# Tuning a nanobody against a copper chaperone

The target is a copper chaperone from Actinomycetes, possibly a single domain of a larger protein. The site combines an acidic helical surface with neighboring loops that offer exposed backbone and a mix of small, polar and charged side chains.

Target sequence: MSGCCSTNNAQKNNNAGAYTVVGMTCGHCVTSVTEEVGEIAGVRDVSVDLASGALTFNSDQPVSRDAVNAAVREAGYQLA

Starting nanobody (VHH): QVQLVESGGGLVQAGGSLRLSCVVSGSYSSRYVMGWYRQAPGKQRELVAAINSKDRIHYVDSVKGRFTISKDNAKKTVYLQMNSLKPEDTADYFCNLQDVSGGFEDVWGQGTQVTVSS

Modelled complex:
Amino acid sequence: MSGCCSTNNAQKNNNAGAYTVVGMTCGHCVTSVTEEVGEIAGVRDVSVDLASGALTFNSDQPVSRDAVNAAVREAGYQLA
Amino acid sequence: QVQLVESGGGLVQAGGSLRLSCVVSGSYSSRYVMGWYRQAPGKQRELVAAINSKDRIHYVDSVKGRFTISKDNAKKTVYLQMNSLKPEDTADYFCNLQDVSGGFEDVWGQGTQVTVSS
């Protein structure tokens, strides 16, 4: 029997990222982080949750923490 | 609606060069990533090179120093100059546009085949 949500692991591409952004207090902050992270090559499906600071994305290529950190700092915030 | 049309693929001997073009039609946002991907038979599509709206460029390691991505904003065209081609570069090459600020689905071209013979 299939596990919940796992049968469509369409590629087992382990390039997904999950991070926490600190310092965001408004929706404009979310938009800025989303745009800067989304402009990293290969990054897709960027999601940022204002309340928790959660930042997740998928990617077509490995993305280092340093690259994510640079994008988040460009938006004016910090990774936890 | 945005459409992408690739051209410039073909058959070339190892060590040769090709220049791919991707013409974009329609309207898209000011924040984007345009890129070239490739897919060899039996393999997953992989990123080759990308350029974003701020002209920041990325290459995967296997093509660094051999391929150059560029864009011409006036012609709404993205190029991939491929030099020193190897048989391992044989693949279908696809142009991609991802709208970062609009939050909608990727746009892909139909692909152009590049075959590098030894």

Residues are numbered sequentially along each chain, not by an antibody scheme. All structures and effects on binding here are a model's predictions, presumably reasonable but never measured.

At the start, binder R31, V33, N52, S53, K54 and V100 surround the target's E35, E36 and E39. Binder L47, A50 and H58 rest against target A41, while Y37, Q98 and D106 meet target R44. Each round is compared with the parent sequence, the best design up to that point.

## The loops around target E39

Round 1 makes the CDR3 replacement V100L, which is predicted to destabilize the complex. The valine lies against target E35, G38 and E39, whereas the leucine variant cannot be placed reliably. Glycine lets the helix come close, so there may be little room for a longer side chain.

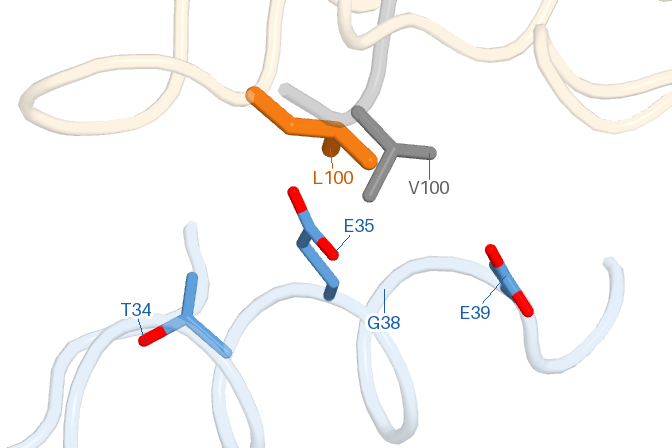
V100L beside target T34, E35, G38 and E39, with the old side chain gray, the new one orange and target residues blue. Only one of the repeated predictions is pictured each time, with dashes for its possible hydrogen bonds; some don't hold up in repeat predictions, and the text doesn't count them.

In round 2, Y32F/A50P/N96T underperforms in silico. In the parent sequence, Y32 (CDR1) grazes target E39, A50 (CDR2) sits against A41, and N96 (CDR3) just reaches R44. The variant has no dependable binding geometry, and the loss cannot be assigned to one replacement.

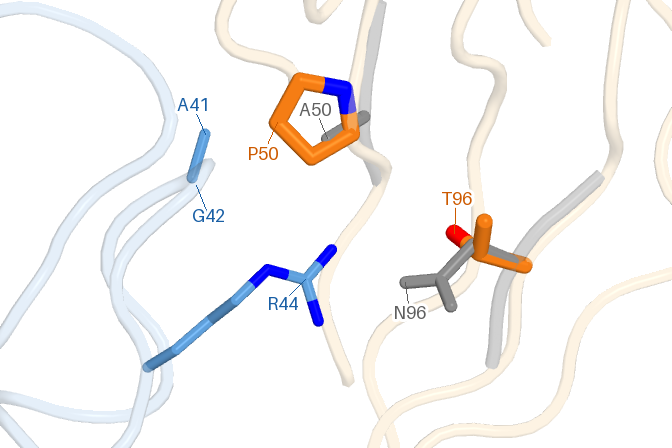
A50P and N96T laid onto the earlier pose, near target A41, G42 and R44.

Round 3 tries S53Y in CDR2, and the calculation strongly disfavors it. The serine hydrogen-bonds to target E39, but with tyrosine the model finds no convincing arrangement. Tyrosine carries its hydroxyl much farther out, on a ring that probably does not fit here.

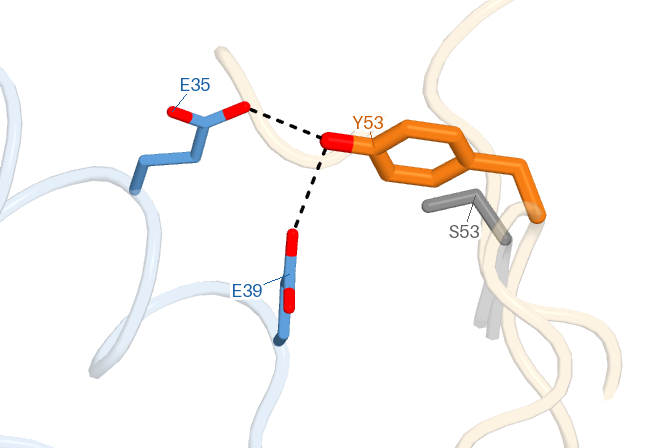
S53Y with target E35 and E39.

V33M/N96D/Q98D, in round 4, ranks far lower. Binder V33 (CDR1) had pressed on target E39, N96 had brushed R44, and Q98 (CDR3) had lain against R44 while hydrogen-bonding to the V43 backbone. The new pose is uncertain. Methionine may crowd the site, and the aspartates add negative charge near an already acidic surface.

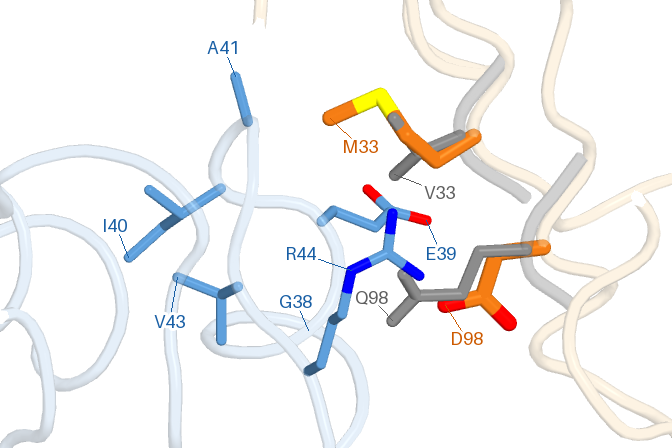
Q98D and V33M laid onto the earlier pose, near target G38 through A41, V43 and R44.

Round 5 combines A50M/N52K/D106Q and is predicted to destabilize the complex greatly. It alters the contact of binder A50 with target A41, the hydrogen bond from N52 (CDR2) to the E39 backbone, and the salt bridge from D106 (CDR3) to R44. No trustworthy pose emerges. Lysine complements the site's charge, but it may be too long to stand in for a snug asparagine.

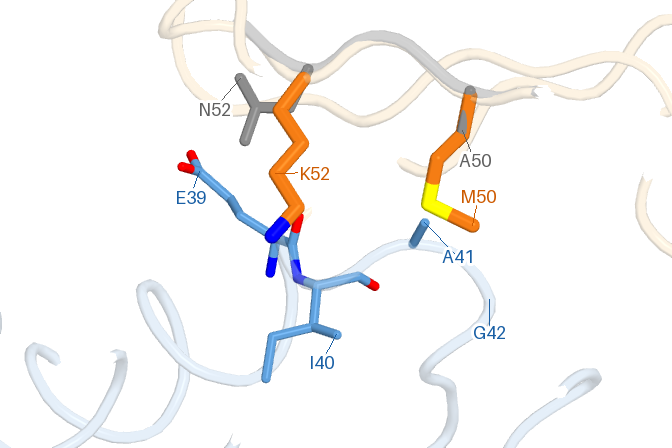
N52K and A50M laid onto the earlier pose, near target E39 through G42.

The calculation disfavors S53N/N96D in round 6. Both the serine's bond to target E39 and the light touch of N96 on R44 are changed, and the variant's placement is unclear. Even asparagine may be too large at 53, although N96D could be responsible. The starting design is still the parent sequence.

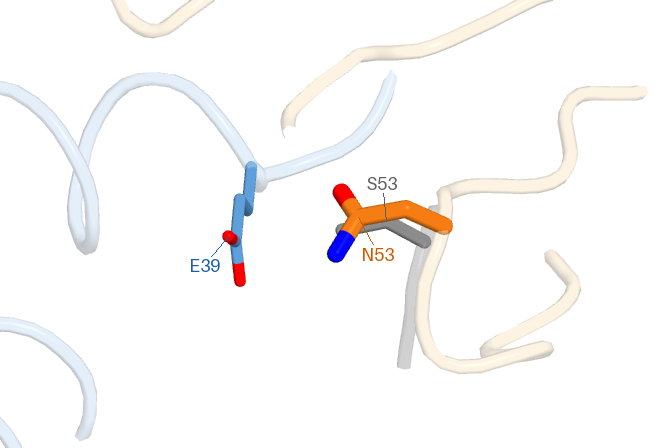
S53N with target E39.

## CDR2 and the edges of the site

Round 7 introduces H58Y in CDR2, which is predicted to stabilize the complex. Like the histidine, the tyrosine lies against target A41 and Q61, and its larger ring plausibly covers them better. Elsewhere, binder S101 gains a hydrogen bond to target E35. This variant becomes the parent sequence.

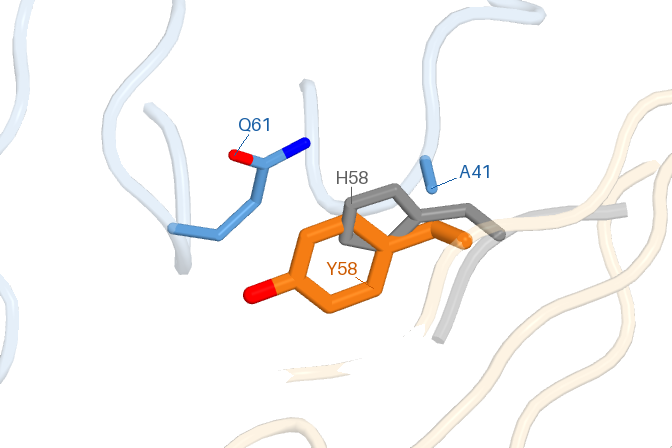
H58Y with target A41 and Q61.

In round 8, R31F/S53D/R56F underperforms by a wide margin. It removes the salt bridges from R31 (CDR1) to target E35, E36 and E39, and from R56 (CDR2) to E74. It also puts a carboxylate where S53 had bonded to E39. The pose becomes unreliable, as might be expected when attraction is traded for repulsion.

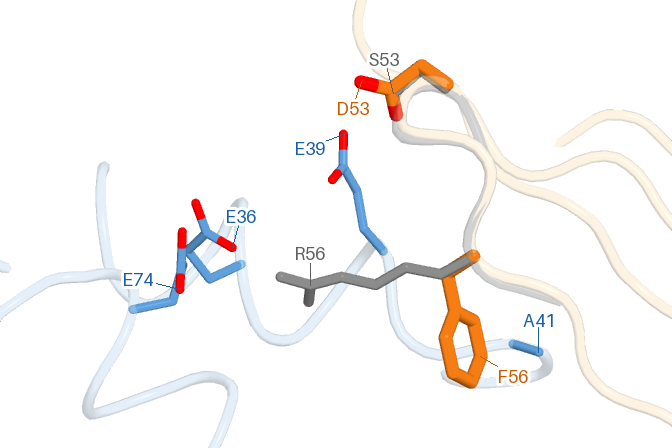
R56F and S53D laid onto the earlier pose, near target E36, E39, A41 and E74.

F104E, the CDR3 replacement of round 9, ranks about level with the parent sequence. Neither side chain makes lasting contact with the target, which probably explains the indifference. The phenylalanine stays.

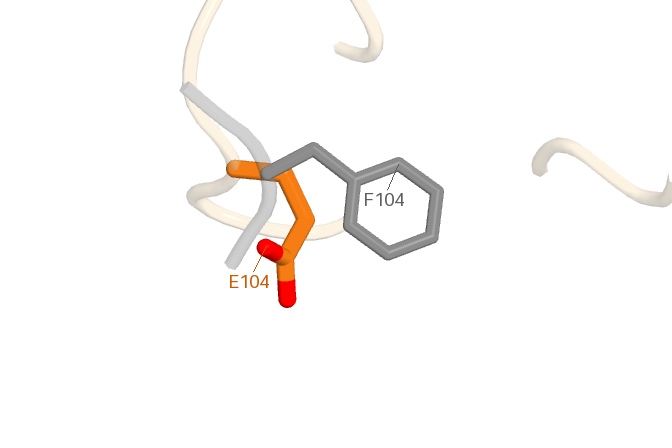
F104E, with no target residue close enough to draw.

Round 10 pairs two CDR2 replacements, D55G/Y58T, and ranks lower. Binder position 55 stays clear of the target in both forms, while T58 keeps the contact with target A41 but loses Q61. This suggests that a ring is useful for spanning both, though glycine may also loosen the loop.

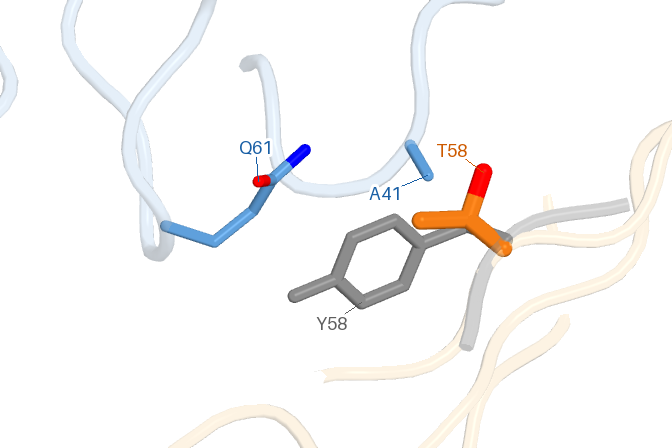
Y58T with target A41 and Q61.

Round 11 tests A50P alone, and it is strongly disfavored by the calculation. The alanine now only skims target A41, yet the proline variant has no reliable pose. Proline lacks a backbone NH and may distort the strand leading into CDR2, which could also have contributed in round 2.

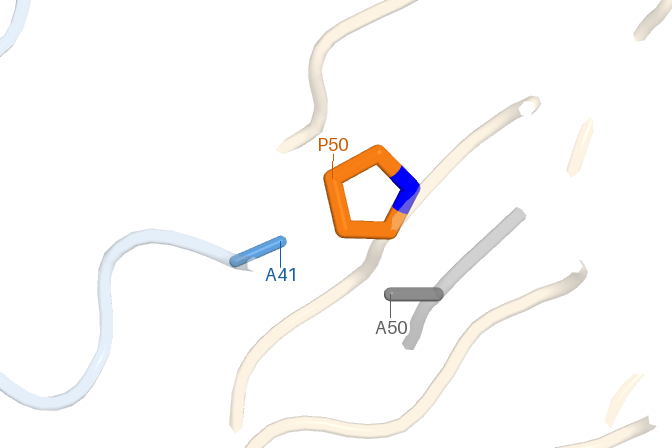
A50P with target A41.

## CDR3 and the loop around target R44

In round 12, Y32R/Q98R outperforms the parent sequence in silico and takes its place. Binder R32, like the tyrosine, only grazes target E39. R98 exchanges the glutamine's hydrogen bond to the V43 backbone for one to the G42 backbone, forms a salt bridge with D60, and lies against R44 despite their like charges.

The surroundings shift too. Binder F104 settles on target R44 and D45, and the S53 backbone bonds to E39. Binder Y37 and D106 lose their polar links to R44, and V100 leaves E39. The contacts point toward R98, but neither replacement is tested alone, and both add positive charge facing an acidic target.

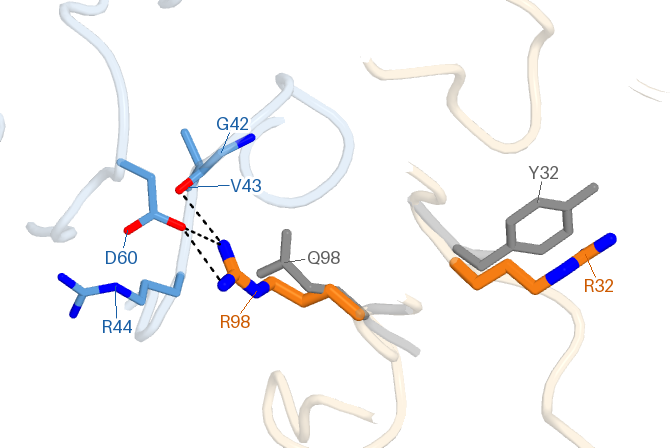
Q98R and Y32R with target G42, V43, R44 and D60.

Round 13 makes S101T in CDR3, with essentially no change in rank, and is not carried forward. The serine's hydrogen bond to target E35 gives way to simple packing. Binder V100 regains target E39, while R98 loses its bond to G42 and F104 leaves T34 and G38. These changes apparently balance.

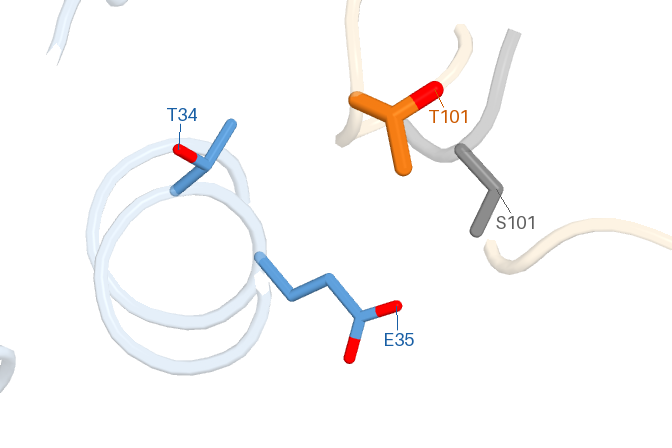
S101T with target T34 and E35, the old binder laid onto the new pose.

K54Y/F104Q, in round 14, performs much like the parent sequence, which is retained. In CDR2, the lysine's salt bridges to target E36 and E74 become a tyrosine hydrogen bond to E36, with packing on E36 and E39. Binder F104 had spread across target T34, G38 and R44 through V46, whereas glutamine touches V46 and bonds to its backbone. The new contacts may compensate for those lost.

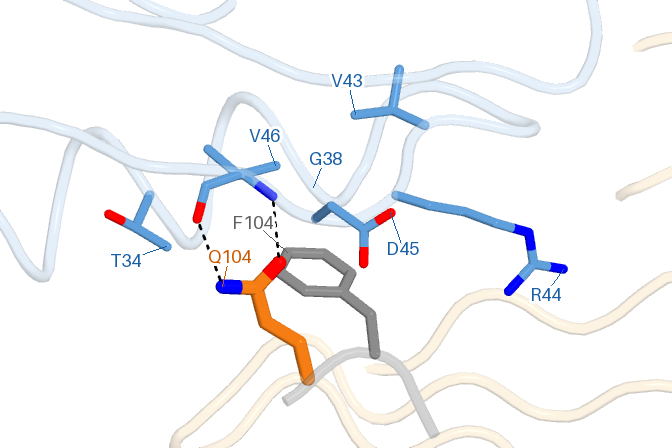
F104Q with target T34, G38 and R44 through V46, plus V43.

Round 15 tries Y58H/F104D, which is predicted to destabilize the complex sharply. Binder H58 still meets target A41 and Q61 but undoes the replacement favored in round 7. D104 makes no lasting contact, and R98 loses its links to target G42 and D60. An acid at 104 was tolerated in round 9, so any cost here may arise because the position now lies on the target.

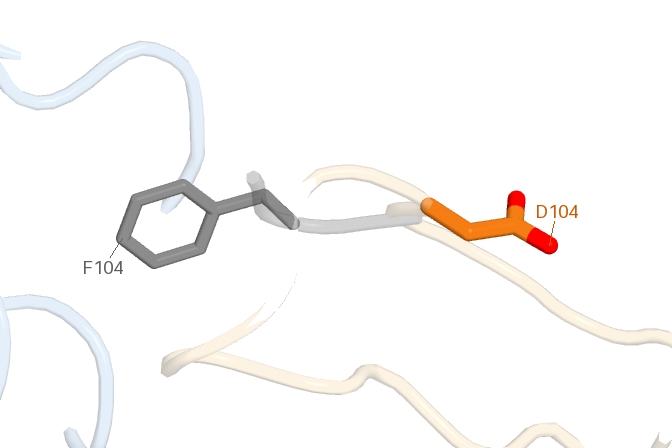
F104D, with the old binder laid onto the new pose and no target residue close enough to draw.

## CDR1 and the periphery

In round 16, R31Y/Y58F ranks lower. Binder Y31 disengages, giving up the arginine's salt bridges to target E35, E36 and E39, although neighboring R32 picks up E35. F58 still rests on target A41 and Q61. The missing charge is the likelier cause, but the lost hydroxyl at 58 may matter too.

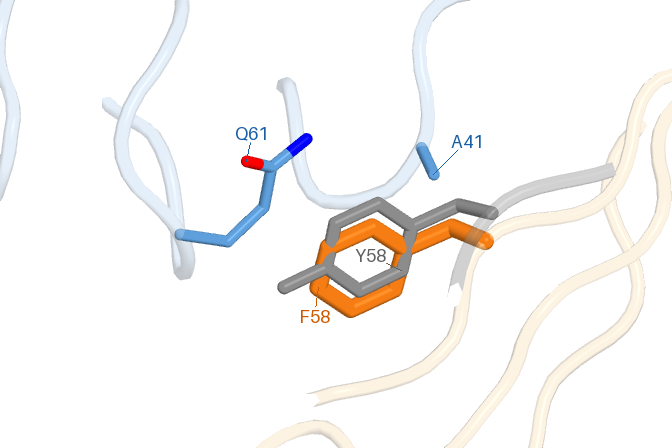
Y58F with target A41 and Q61.

Round 17 brings Y28I/I57L/G103Y, one replacement in each CDR, and the calculation favors it. None of these positions holds a steady target contact before or after. Binder R98 gains a bond to the target V43 backbone and V100 returns to E39, while S101 loses E35 and F104 leaves T34 and G38. The contacts do not clearly explain the gain, which may come from loop shape. All three replacements are kept.

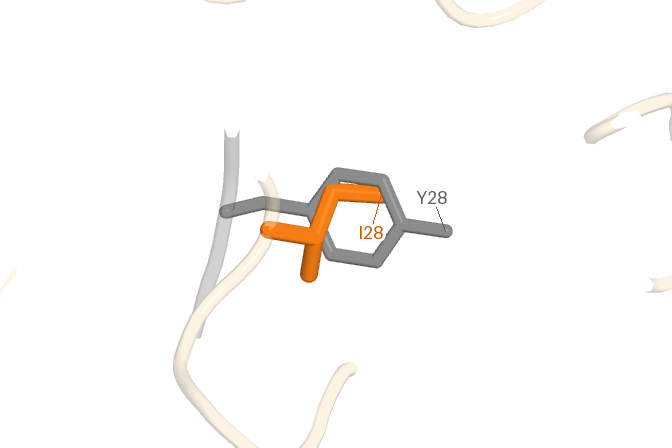
Y28I, with no target residue close enough to draw.

## The assembled interface

The best design overall carries Y28I/Y32R/I57L/H58Y/Q98R/G103Y. It ranks far higher than the start, and its predicted interface is confident.

Final sequence: QVQLVESGGGLVQAGGSLRLSCVVSGSISSRRVMGWYRQAPGKQRELVAAINSKDRLYYVDSVKGRFTISKDNAKKTVYLQMNSLKPEDTADYFCNLRDVSGYFEDVWGQGTQVTVSS

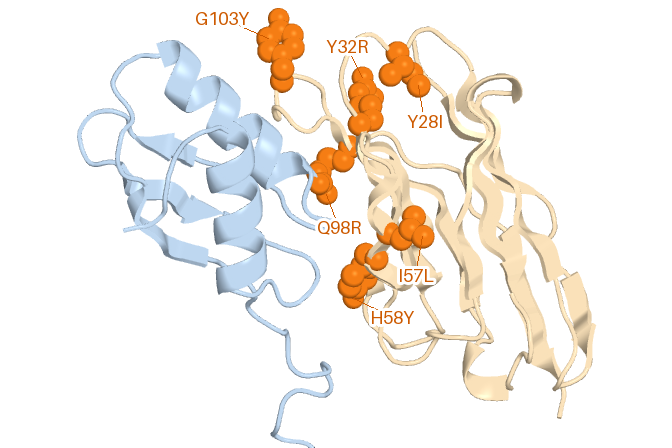
The final complex, with the target pale blue, the binder pale orange and side chains that differ from the start as orange spheres.

Against the target's glutamates, the predictions favor positive charge. Binder R31 pairs with target E35, E36 and E39, and K54 with E36 and E74, though tyrosine at 54 is tolerated alongside F104Q. Around target E39 they favor compact side chains: V33 and V100 for packing, N52 and S53 for hydrogen bonds.

On the target's loops, they favor tyrosine at binder position 58, which joins framework L47 over target A41 and Q61, while framework Y37 bonds to D60. Arginine at 98, introduced together with R32, ends up bonded to the backbone of target G38 and V43 and lying against V43 and R44.

The clearest things to avoid are proline at binder position 50, tyrosine at 53 and leucine at 100. Variants that remove R31, or add aspartate at 53, 96, 98 or 104, also fare poorly in the calculation, though always in combination with other replacements.